# Side-chain changes in a minibinder against a HigA family antidote protein

The target was an addiction module antidote protein of the HigA family, from Dyella.

Target sequence: MQLDNTAPLRDPGVVLRDDYLRPLAWSTRDLAQSSGVPAWLLRRIMKGAPLHAEEAFRLGVALRTSPFYWLALQARYDLWRFECELAQD

Starting binder sequence: MDLEEIIEEQEKEALEIVEERLKEIEDEESPEEKLEYFKEKLEEQRKQFEELRELILSLAESSPKMEEALANYYEQVYSLFIIEVKAFQ

Structure prediction before any mutation:
Amino acid sequence: MQLDNTAPLRDPGVVLRDDYLRPLAWSTRDLAQSSGVPAWLLRRIMKGAPLHAEEAFRLGVALRTSPFYWLALQARYDLWRFECELAQD
Amino acid sequence: MDLEEIIEEQEKEALEIVEERLKEIEDEESPEEKLEYFKEKLEEQRKQFEELRELILSLAESSPKMEEALANYYEQVYSLFIIEVKAFQ
């Protein structure tokens, strides 16, 4: 599935949970074991903490995505938030 | 040093790291082809970064927060490239 720019922007943690873990029926612990990303960090990412290059690489291997996919999601979400902050002023 | 100068310097460093990694691999049959592959990958990542930057600048005036976010995004893209080079093979 290619990127759909008409959808509401979701942070990478929401994408990870809803588009990957749920369809795979994986727990956070399953992903931690498969990817090597610590479970505590995965939980923080799913609560909105930033996803960085090391996690992007490991998630890319485990979930068979481009690692760049995760970094682009993070960057687009961060910049969308800044745009929303500017609009509220 | 502005972001463009930082990117140019980091791209030079990235290619040196690729060359060192390719020398470390004893069985690499076509180091020139792999060097070209990584050069193309670096160009693609640079192009994706520039497209995101142009989109943002078309939507709003530059601000220190937006510039910081773009620099952080580039730094993550660069880190991902280095991780992939070091994991090659």

All structures were predicted, and every effect came from comparing modelled interfaces rather than from measurement.

Trial 1. Binder Lys65, which grazed the target's Phe82 and Glu85, was changed to Gln, and Tyr73, which lay against its Phe68, Leu71 and Ala75, also to Gln. The variant ranked far below the starting design and had no reliable docked position. Placing a polar amide against that nonpolar patch may have contributed.

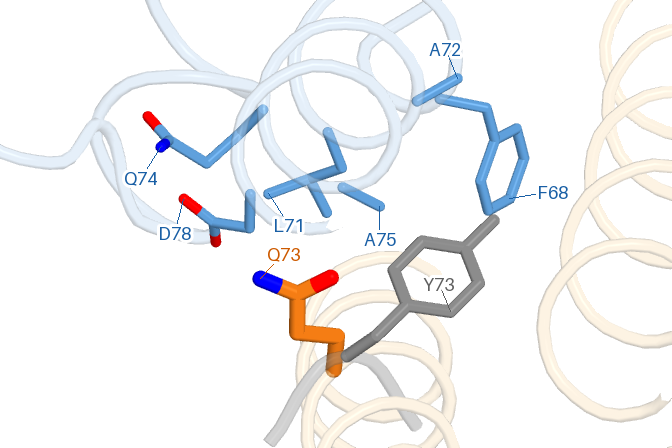
Tyr73 to Gln near target Phe68, Leu71 and Ala75, with the old side chain gray, the new one orange and target residues blue. Each close-up shows one of several predicted models, with close polar atoms joined by dashes; the text goes by what most predictions agree on, which may be fewer bonds.

Trial 2. The binder's Gln48 became Met and its Gln76 became Phe. The first had rested on target Phe68; the second had touched target His52 and Leu71 and hydrogen-bonded to the backbone of Ala53. The pair was expected to hurt greatly, and the placement became uncertain. A phenyl ring cannot make that hydrogen bond, which was one plausible cost.

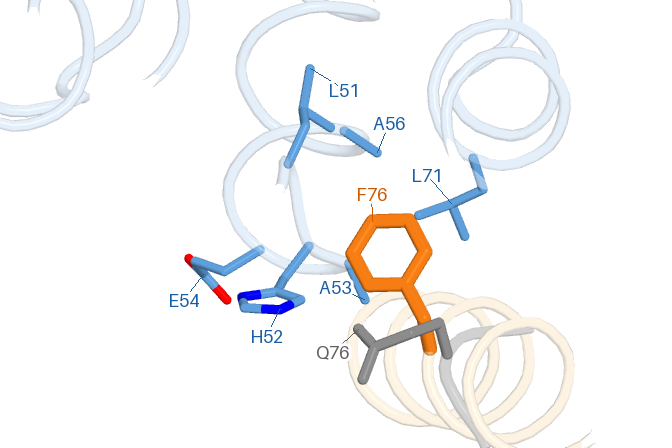
Gln76 to Phe, laid onto the earlier pose, near target His52, Ala53 and Leu71.

Trial 3. Met66 to Ile altered a binder residue that brushed target Leu79, and Ile83 to Phe altered one seated against target Ala53 and Phe57. The variant underperformed in silico. No dependable complex emerged, leaving it a conjecture that the ring was too bulky at position 83.

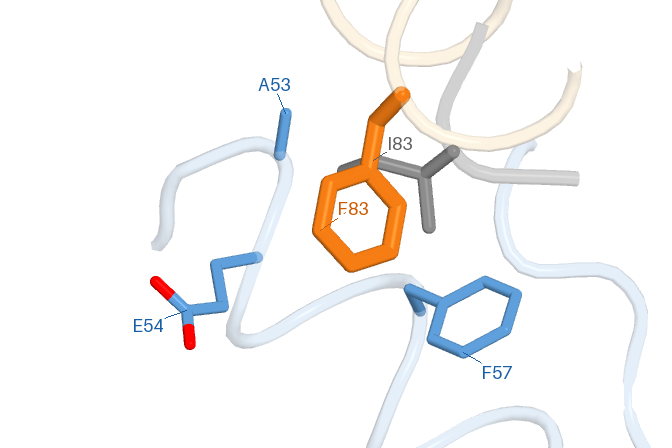
Ile83 to Phe beside target Ala53, Glu54 and Phe57.

Trial 4. Binder Leu70, in marginal contact with target Leu79, was changed to Val, and Gln76, the hydrogen-bond partner of target Ala53, to Trp. This design ranked far lower, with no trustworthy pose. The large indole may have fitted poorly where a slender amide had reached the backbone.

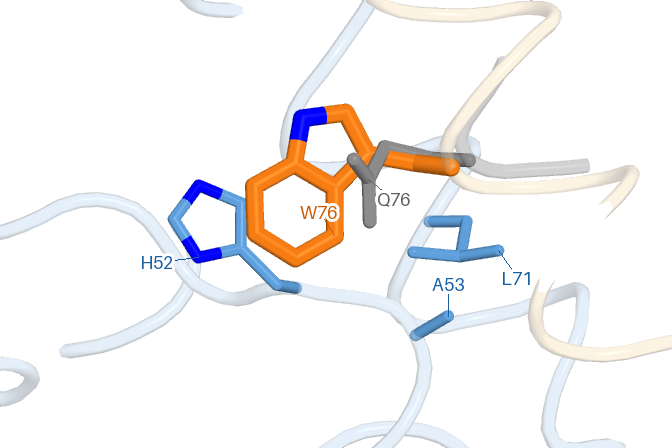
Gln76 to Trp, overlaid on the earlier pose, with target His52, Ala53 and Leu71.

Trial 5. The binder changes were Tyr73 to Ile, facing target Phe68, Leu71 and Ala75, and Ile83 to Lys, facing target Ala53 and Phe57. Together they were expected to hurt, and the docking was unresolved. Ile branches close to the backbone and Lys brings a charge, so either could have disturbed a nonpolar contact.

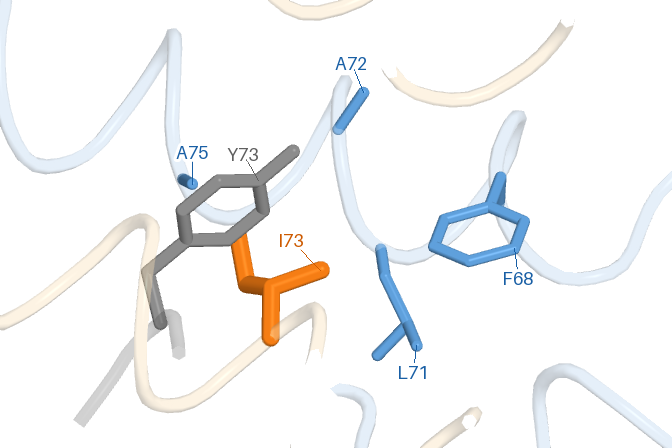
Tyr73 to Ile among target Phe68, Leu71, Ala72 and Ala75.

Trial 6. Binder Gln48, against target Phe68, again became Met, this time with Ile83 to Gln opposite target Ala53 and Phe57. The design underperformed badly in silico and could not be placed with confidence. Lost hydrophobic contact at 83 was a possible cause, although both variants with Met48 had now fared poorly.

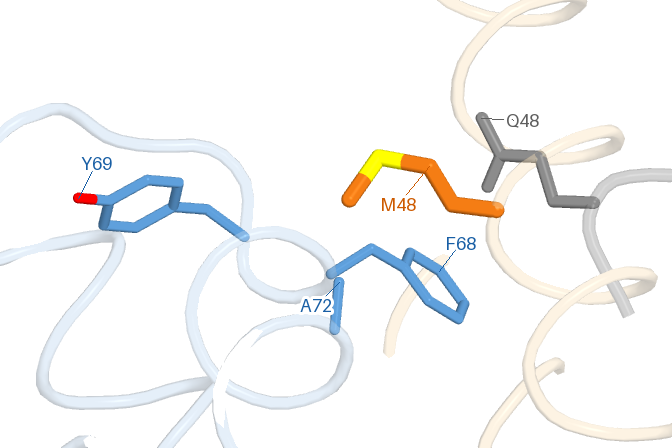
Gln48 to Met near target Phe68, Tyr69 and Ala72.

Trial 7. Binder Ala69 was changed to Ser and Leu70 to Ala. Both had grazed target Leu79, and Ala69 also Phe82. The result ranked lower and lacked a reliable pose. Such light contacts explained little, though both changes made this stretch of helix less hydrophobic.

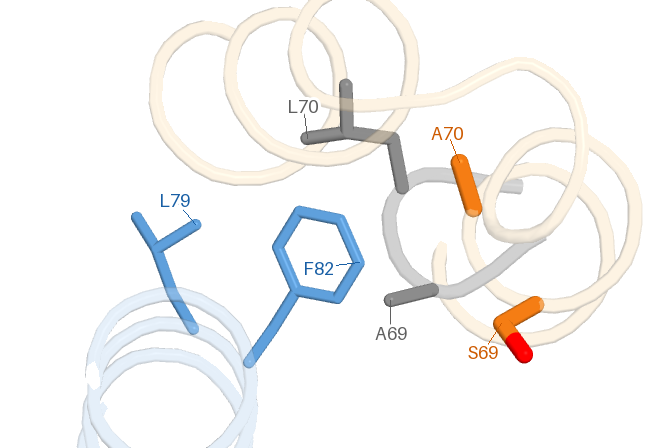
Ala69 to Ser and Leu70 to Ala, with target Leu79 and Phe82.

Trial 8. Binder Lys65, the loop residue skimming target Phe82 and Glu85, became Arg, while Tyr74, with no lasting target contact, became Asn. The variant far outperformed the starting design in silico and became the running best. Arg65 formed a salt bridge with target Glu85 and lay against Phe82 and Leu86, and binder Leu55 picked up target Arg76. The broad guanidinium group probably suited a site with both an acid and an aromatic ring. Asn74 made no steady contact, but an indirect contribution could not be excluded.

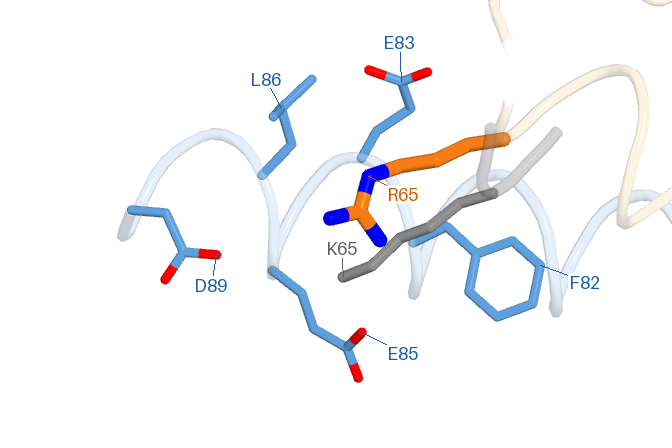
Lys65 to Arg, with the old binder laid onto the new pose, near target Phe82, Glu85 and Leu86.

Trial 9. The binder's Leu52, now resting on target Ala72 and Arg76, was changed to Val, and its Gln76, still bonded to the target's Ala53 backbone, to His. The pair was expected to hurt severely relative to the running best, and no credible pose was found. Val has less reach than Leu, and the rigid His ring may not have reproduced the amide's geometry.

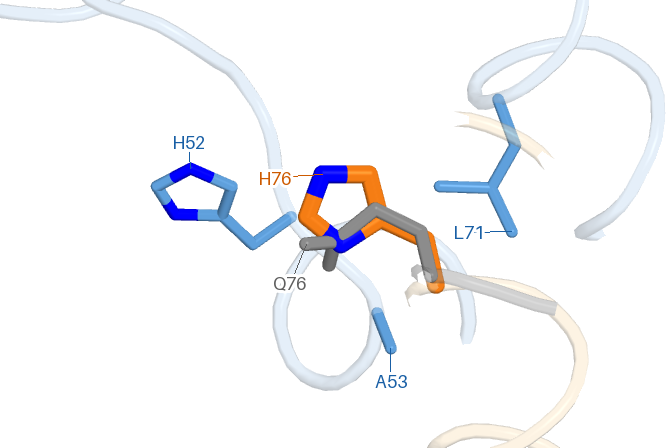
Gln76 to His beside target His52, Ala53 and Leu71.

Trial 10. Three binder residues were changed: Gln48 to Asp, Gln76 to Glu and Glu84 to Ile. They had contacted, respectively, target Phe68, the His52, Ala53 and Leu71 cluster, and Phe57. The design ranked far lower. In a shifted pose, Asp48 only grazed target Ser66, while binder Phe49 met Phe68. Glu76 kept the old contacts and added a hydrogen bond to target His52, and Ile84 still touched Phe57. The contacts did not readily explain so large a drop, though burying new negative charges may have been costly.

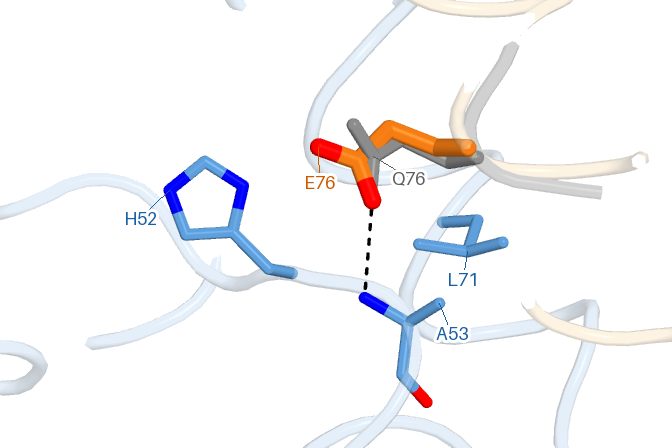
Gln76 to Glu with target His52, Ala53 and Leu71.

Trial 11. Gln48 to Asp, at the binder's contact with target Phe68, was paired with Ser62 to Arg, at a loop position with no consistent contact. In silico the variant underperformed by a wide margin, and its placement was doubtful. A short carboxylate was probably a poor neighbour for the aromatic ring, but Arg62 could also have been responsible.

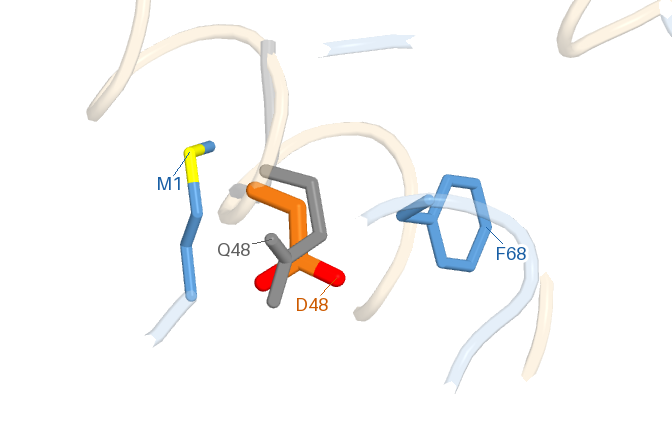
Gln48 to Asp, superposed on the earlier pose, with target Met1 and Phe68.

Trial 12. Binder Gln45, which leaned on target Phe68, became Met, and Leu52, on target Ala72 and Arg76, became Trp. These changes were expected to hurt. Trp52 spread across target Leu3, Ala75, Arg76 and Leu79, but Met45 only brushed Phe68, and binder Leu55 lost target Arg76. The indole may have won its wider reach at a neighbour's expense.

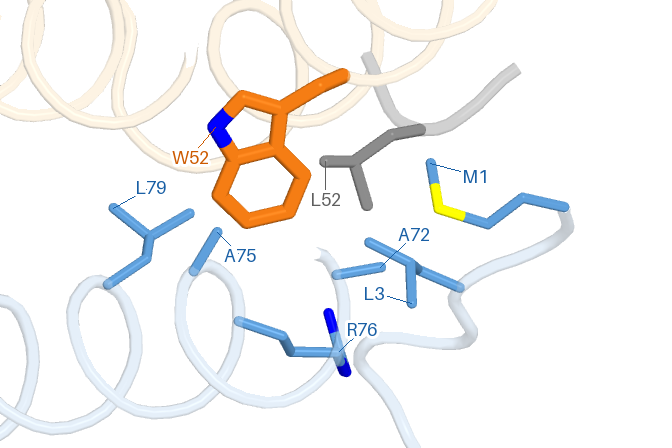
Leu52 to Trp among target Leu3, Ala72, Ala75, Arg76 and Leu79.

Trial 13. Binder Leu55, against target Arg76, was changed to Gln, and Leu80, against target Phe57, Pro67 and Phe68, to Met. The variant ranked far below the running best. Gln55 kept only a faint contact with Arg76. Met80 added target Leu71, yet binder Ile83 lost Ala53 and Phe57, and Glu84 also lost Phe57. The longer Met may have eased the end of the third helix away from the target.

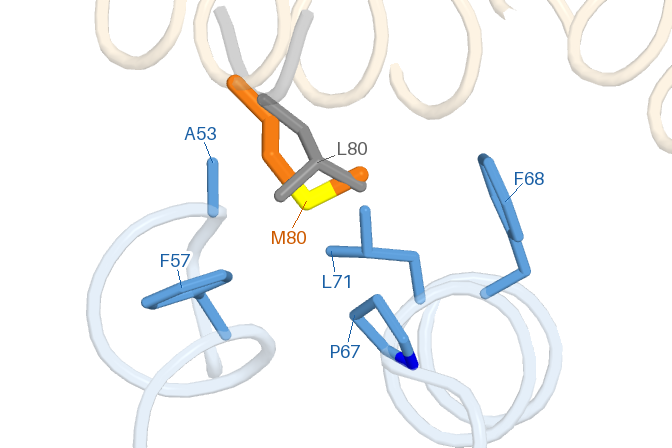
Leu80 to Met near target Phe57, Pro67, Phe68 and Leu71.

Trial 14. The binder changes were Leu52 to Phe, Met66 to Leu and Tyr73 to Leu. Leu52 had touched target Ala72 and Arg76, Met66 had skimmed Leu79, and Tyr73 had covered Leu71, Ala72 and Ala75. The combination outperformed the running best in silico and replaced it. Phe52 added target Ala75, Leu66 still skimmed Leu79, and Leu73 held Leu71 and Ala75. Binder Ala87 gained target Phe57, while Gln45 and Leu80 lost Phe68 and Leu55 lost Arg76. A larger residue at 52 and a smaller one at 73 may have shared the surface better, though no change was isolated.

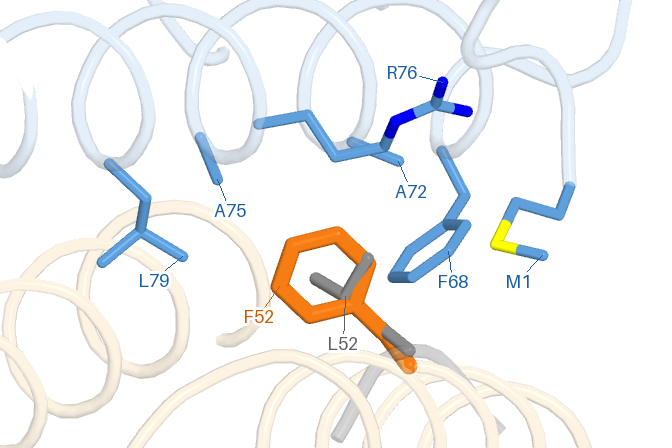
Leu52 to Phe facing target Ala72, Ala75 and Arg76.

Trial 15. Binder Leu73, on target Leu71 and Ala75, became Met, and Glu84, on target Phe57, became Asp. A large loss was expected from the pair, and the pose was unreliable. Met is more flexible than Leu, and Asp offers less hydrocarbon to an aromatic ring than Glu, so either might have loosened the fit.

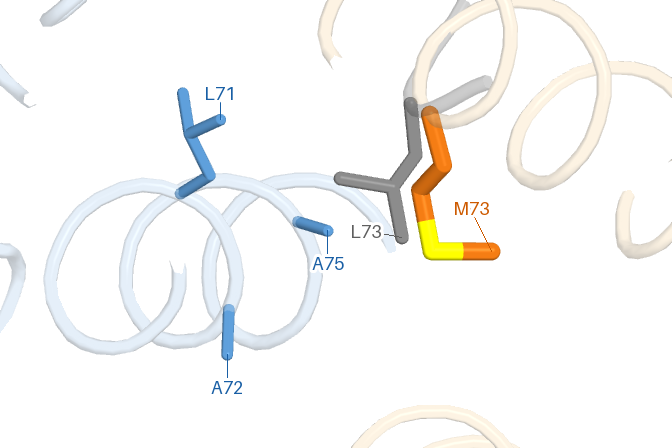
Leu73 to Met with target Leu71, Ala72 and Ala75.

Trial 16. Gln45 to Gly and Ser62 to Arg altered binder positions then lacking steady contacts, while Glu84 to Ile altered a contact with target Phe57. The design ranked far lower and had no convincing placement. Gly may have destabilized the second helix, but Arg62 and Ile84 had each appeared in a poor variant before.

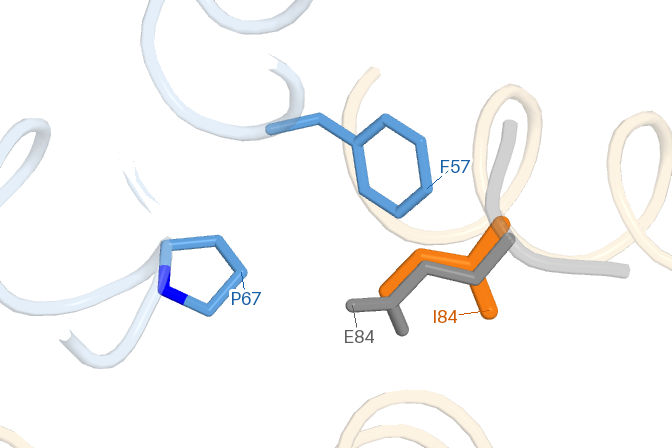
Glu84 to Ile near target Phe57 and Pro67.

Trial 17. Binder Phe52, spanning target Ala72, Ala75 and Arg76, was returned to Leu, and Arg65, engaged with target Phe82 and Glu85, was changed to Met. The variant underperformed heavily in silico. The pose moved: Leu52 retained only Ala72, Met65 kept Phe82 without the salt bridge, and binder Leu73 lost target Leu71. A new hydrogen bond from binder Ser63 to target Glu83 and renewed contact between Leu80 and target Phe68 apparently did not compensate for giving up the ring and the charge.

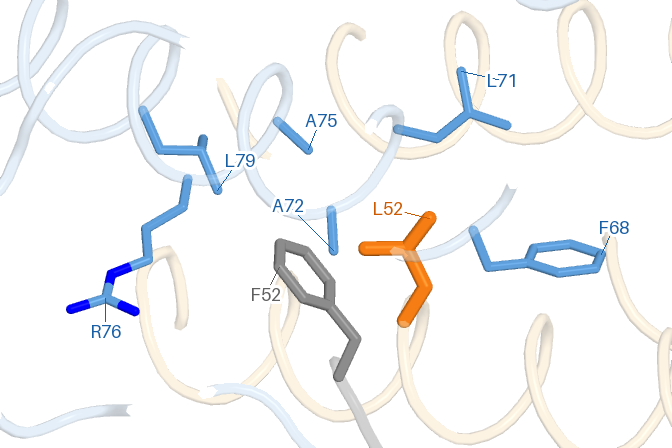
Phe52 to Leu opposite target Ala72, Ala75 and Arg76.

Trial 18. Binder Leu80, nestled among target Phe57, Pro67 and Leu71, was changed to Gly, and Glu84, beside Phe57, to Asp. This was expected to hurt greatly, and the docking was again uncertain. Gly probably left a hydrophobic hollow unfilled and weakened the helix, although Asp84 may have shared the blame.

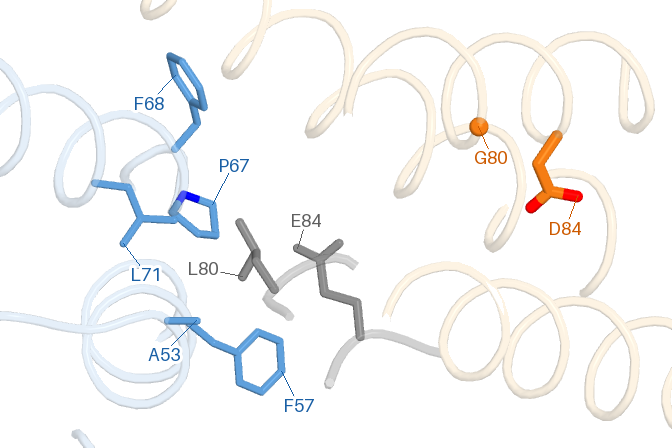
Leu80 to Gly and Glu84 to Asp, laid onto the earlier pose, with target Phe57, Pro67 and Leu71.

Trial 19. Binder Ser63, with no steady contact, became Asn, and Ala69, by now against target Leu79 and Phe82, became Leu. The variant ranked higher and was carried forward. Asn63 touched and hydrogen-bonded to target Glu83, and Leu69 extended to Ala75 and Asp78 while keeping Leu79 and Phe82. Binder Leu59 also gained target Asn5 and Arg76, and Ala60 gained Leu79. Leu probably filled space that Ala had left open, while the amide supplied a donor for the acid; their separate shares were unknown.

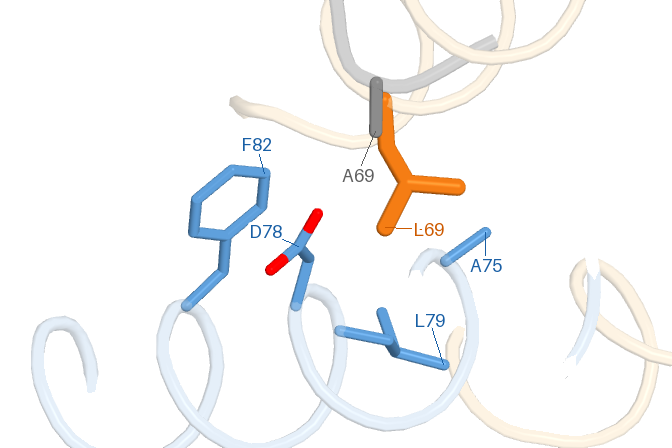
Ala69 to Leu among target Ala75, Asp78, Leu79 and Phe82.

The trial 19 design was the best overall, ranking far above the start with a confidently predicted interface. It carried Leu52 to Phe, Ser63 to Asn, Lys65 to Arg, Met66 to Leu, Ala69 to Leu, Tyr73 to Leu and Tyr74 to Asn.

Final binder sequence: MDLEEIIEEQEKEALEIVEERLKEIEDEESPEEKLEYFKEKLEEQRKQFEEFRELILSLAESNPRLEELLANLNEQVYSLFIIEVKAFQ

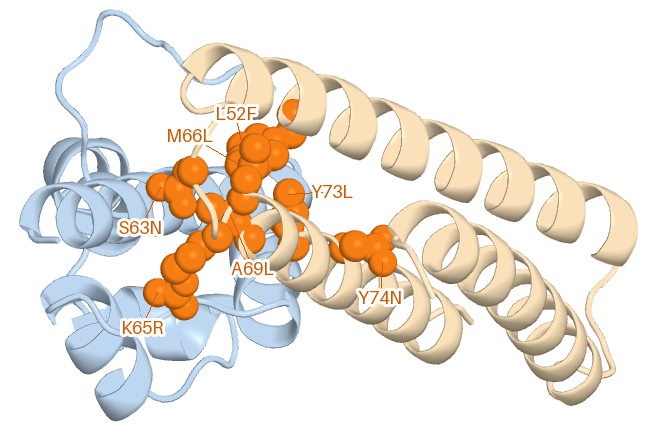
The final complex, with the target pale blue, the binder pale orange and side chains that differ from the start as orange spheres.

The predictions favored a largely hydrophobic face with a few well-placed polar groups. On the binder, that meant Phe52 over target Ala72, Ala75 and Arg76, Leu69 against Leu79 and Phe82, Leu73 against Leu71 and Ala75, and Leu80 and Ile83 around Phe57. Among polar residues, they favored binder Arg65 for target Glu85, Asn63 for Glu83 and Gln76 for the Ala53 backbone, with Gln48 and Glu84 retained beside target Phe68 and Phe57.

Since changes always came in groups, the cautions apply to combinations. The predictions disfavored every variant that replaced binder Gln48, Leu70, Gln76, Leu80, Ile83 or Glu84, along with those carrying Val or Trp at 52, Arg at 62, an uncharged residue at 65, or Gln, Ile or Met at 73.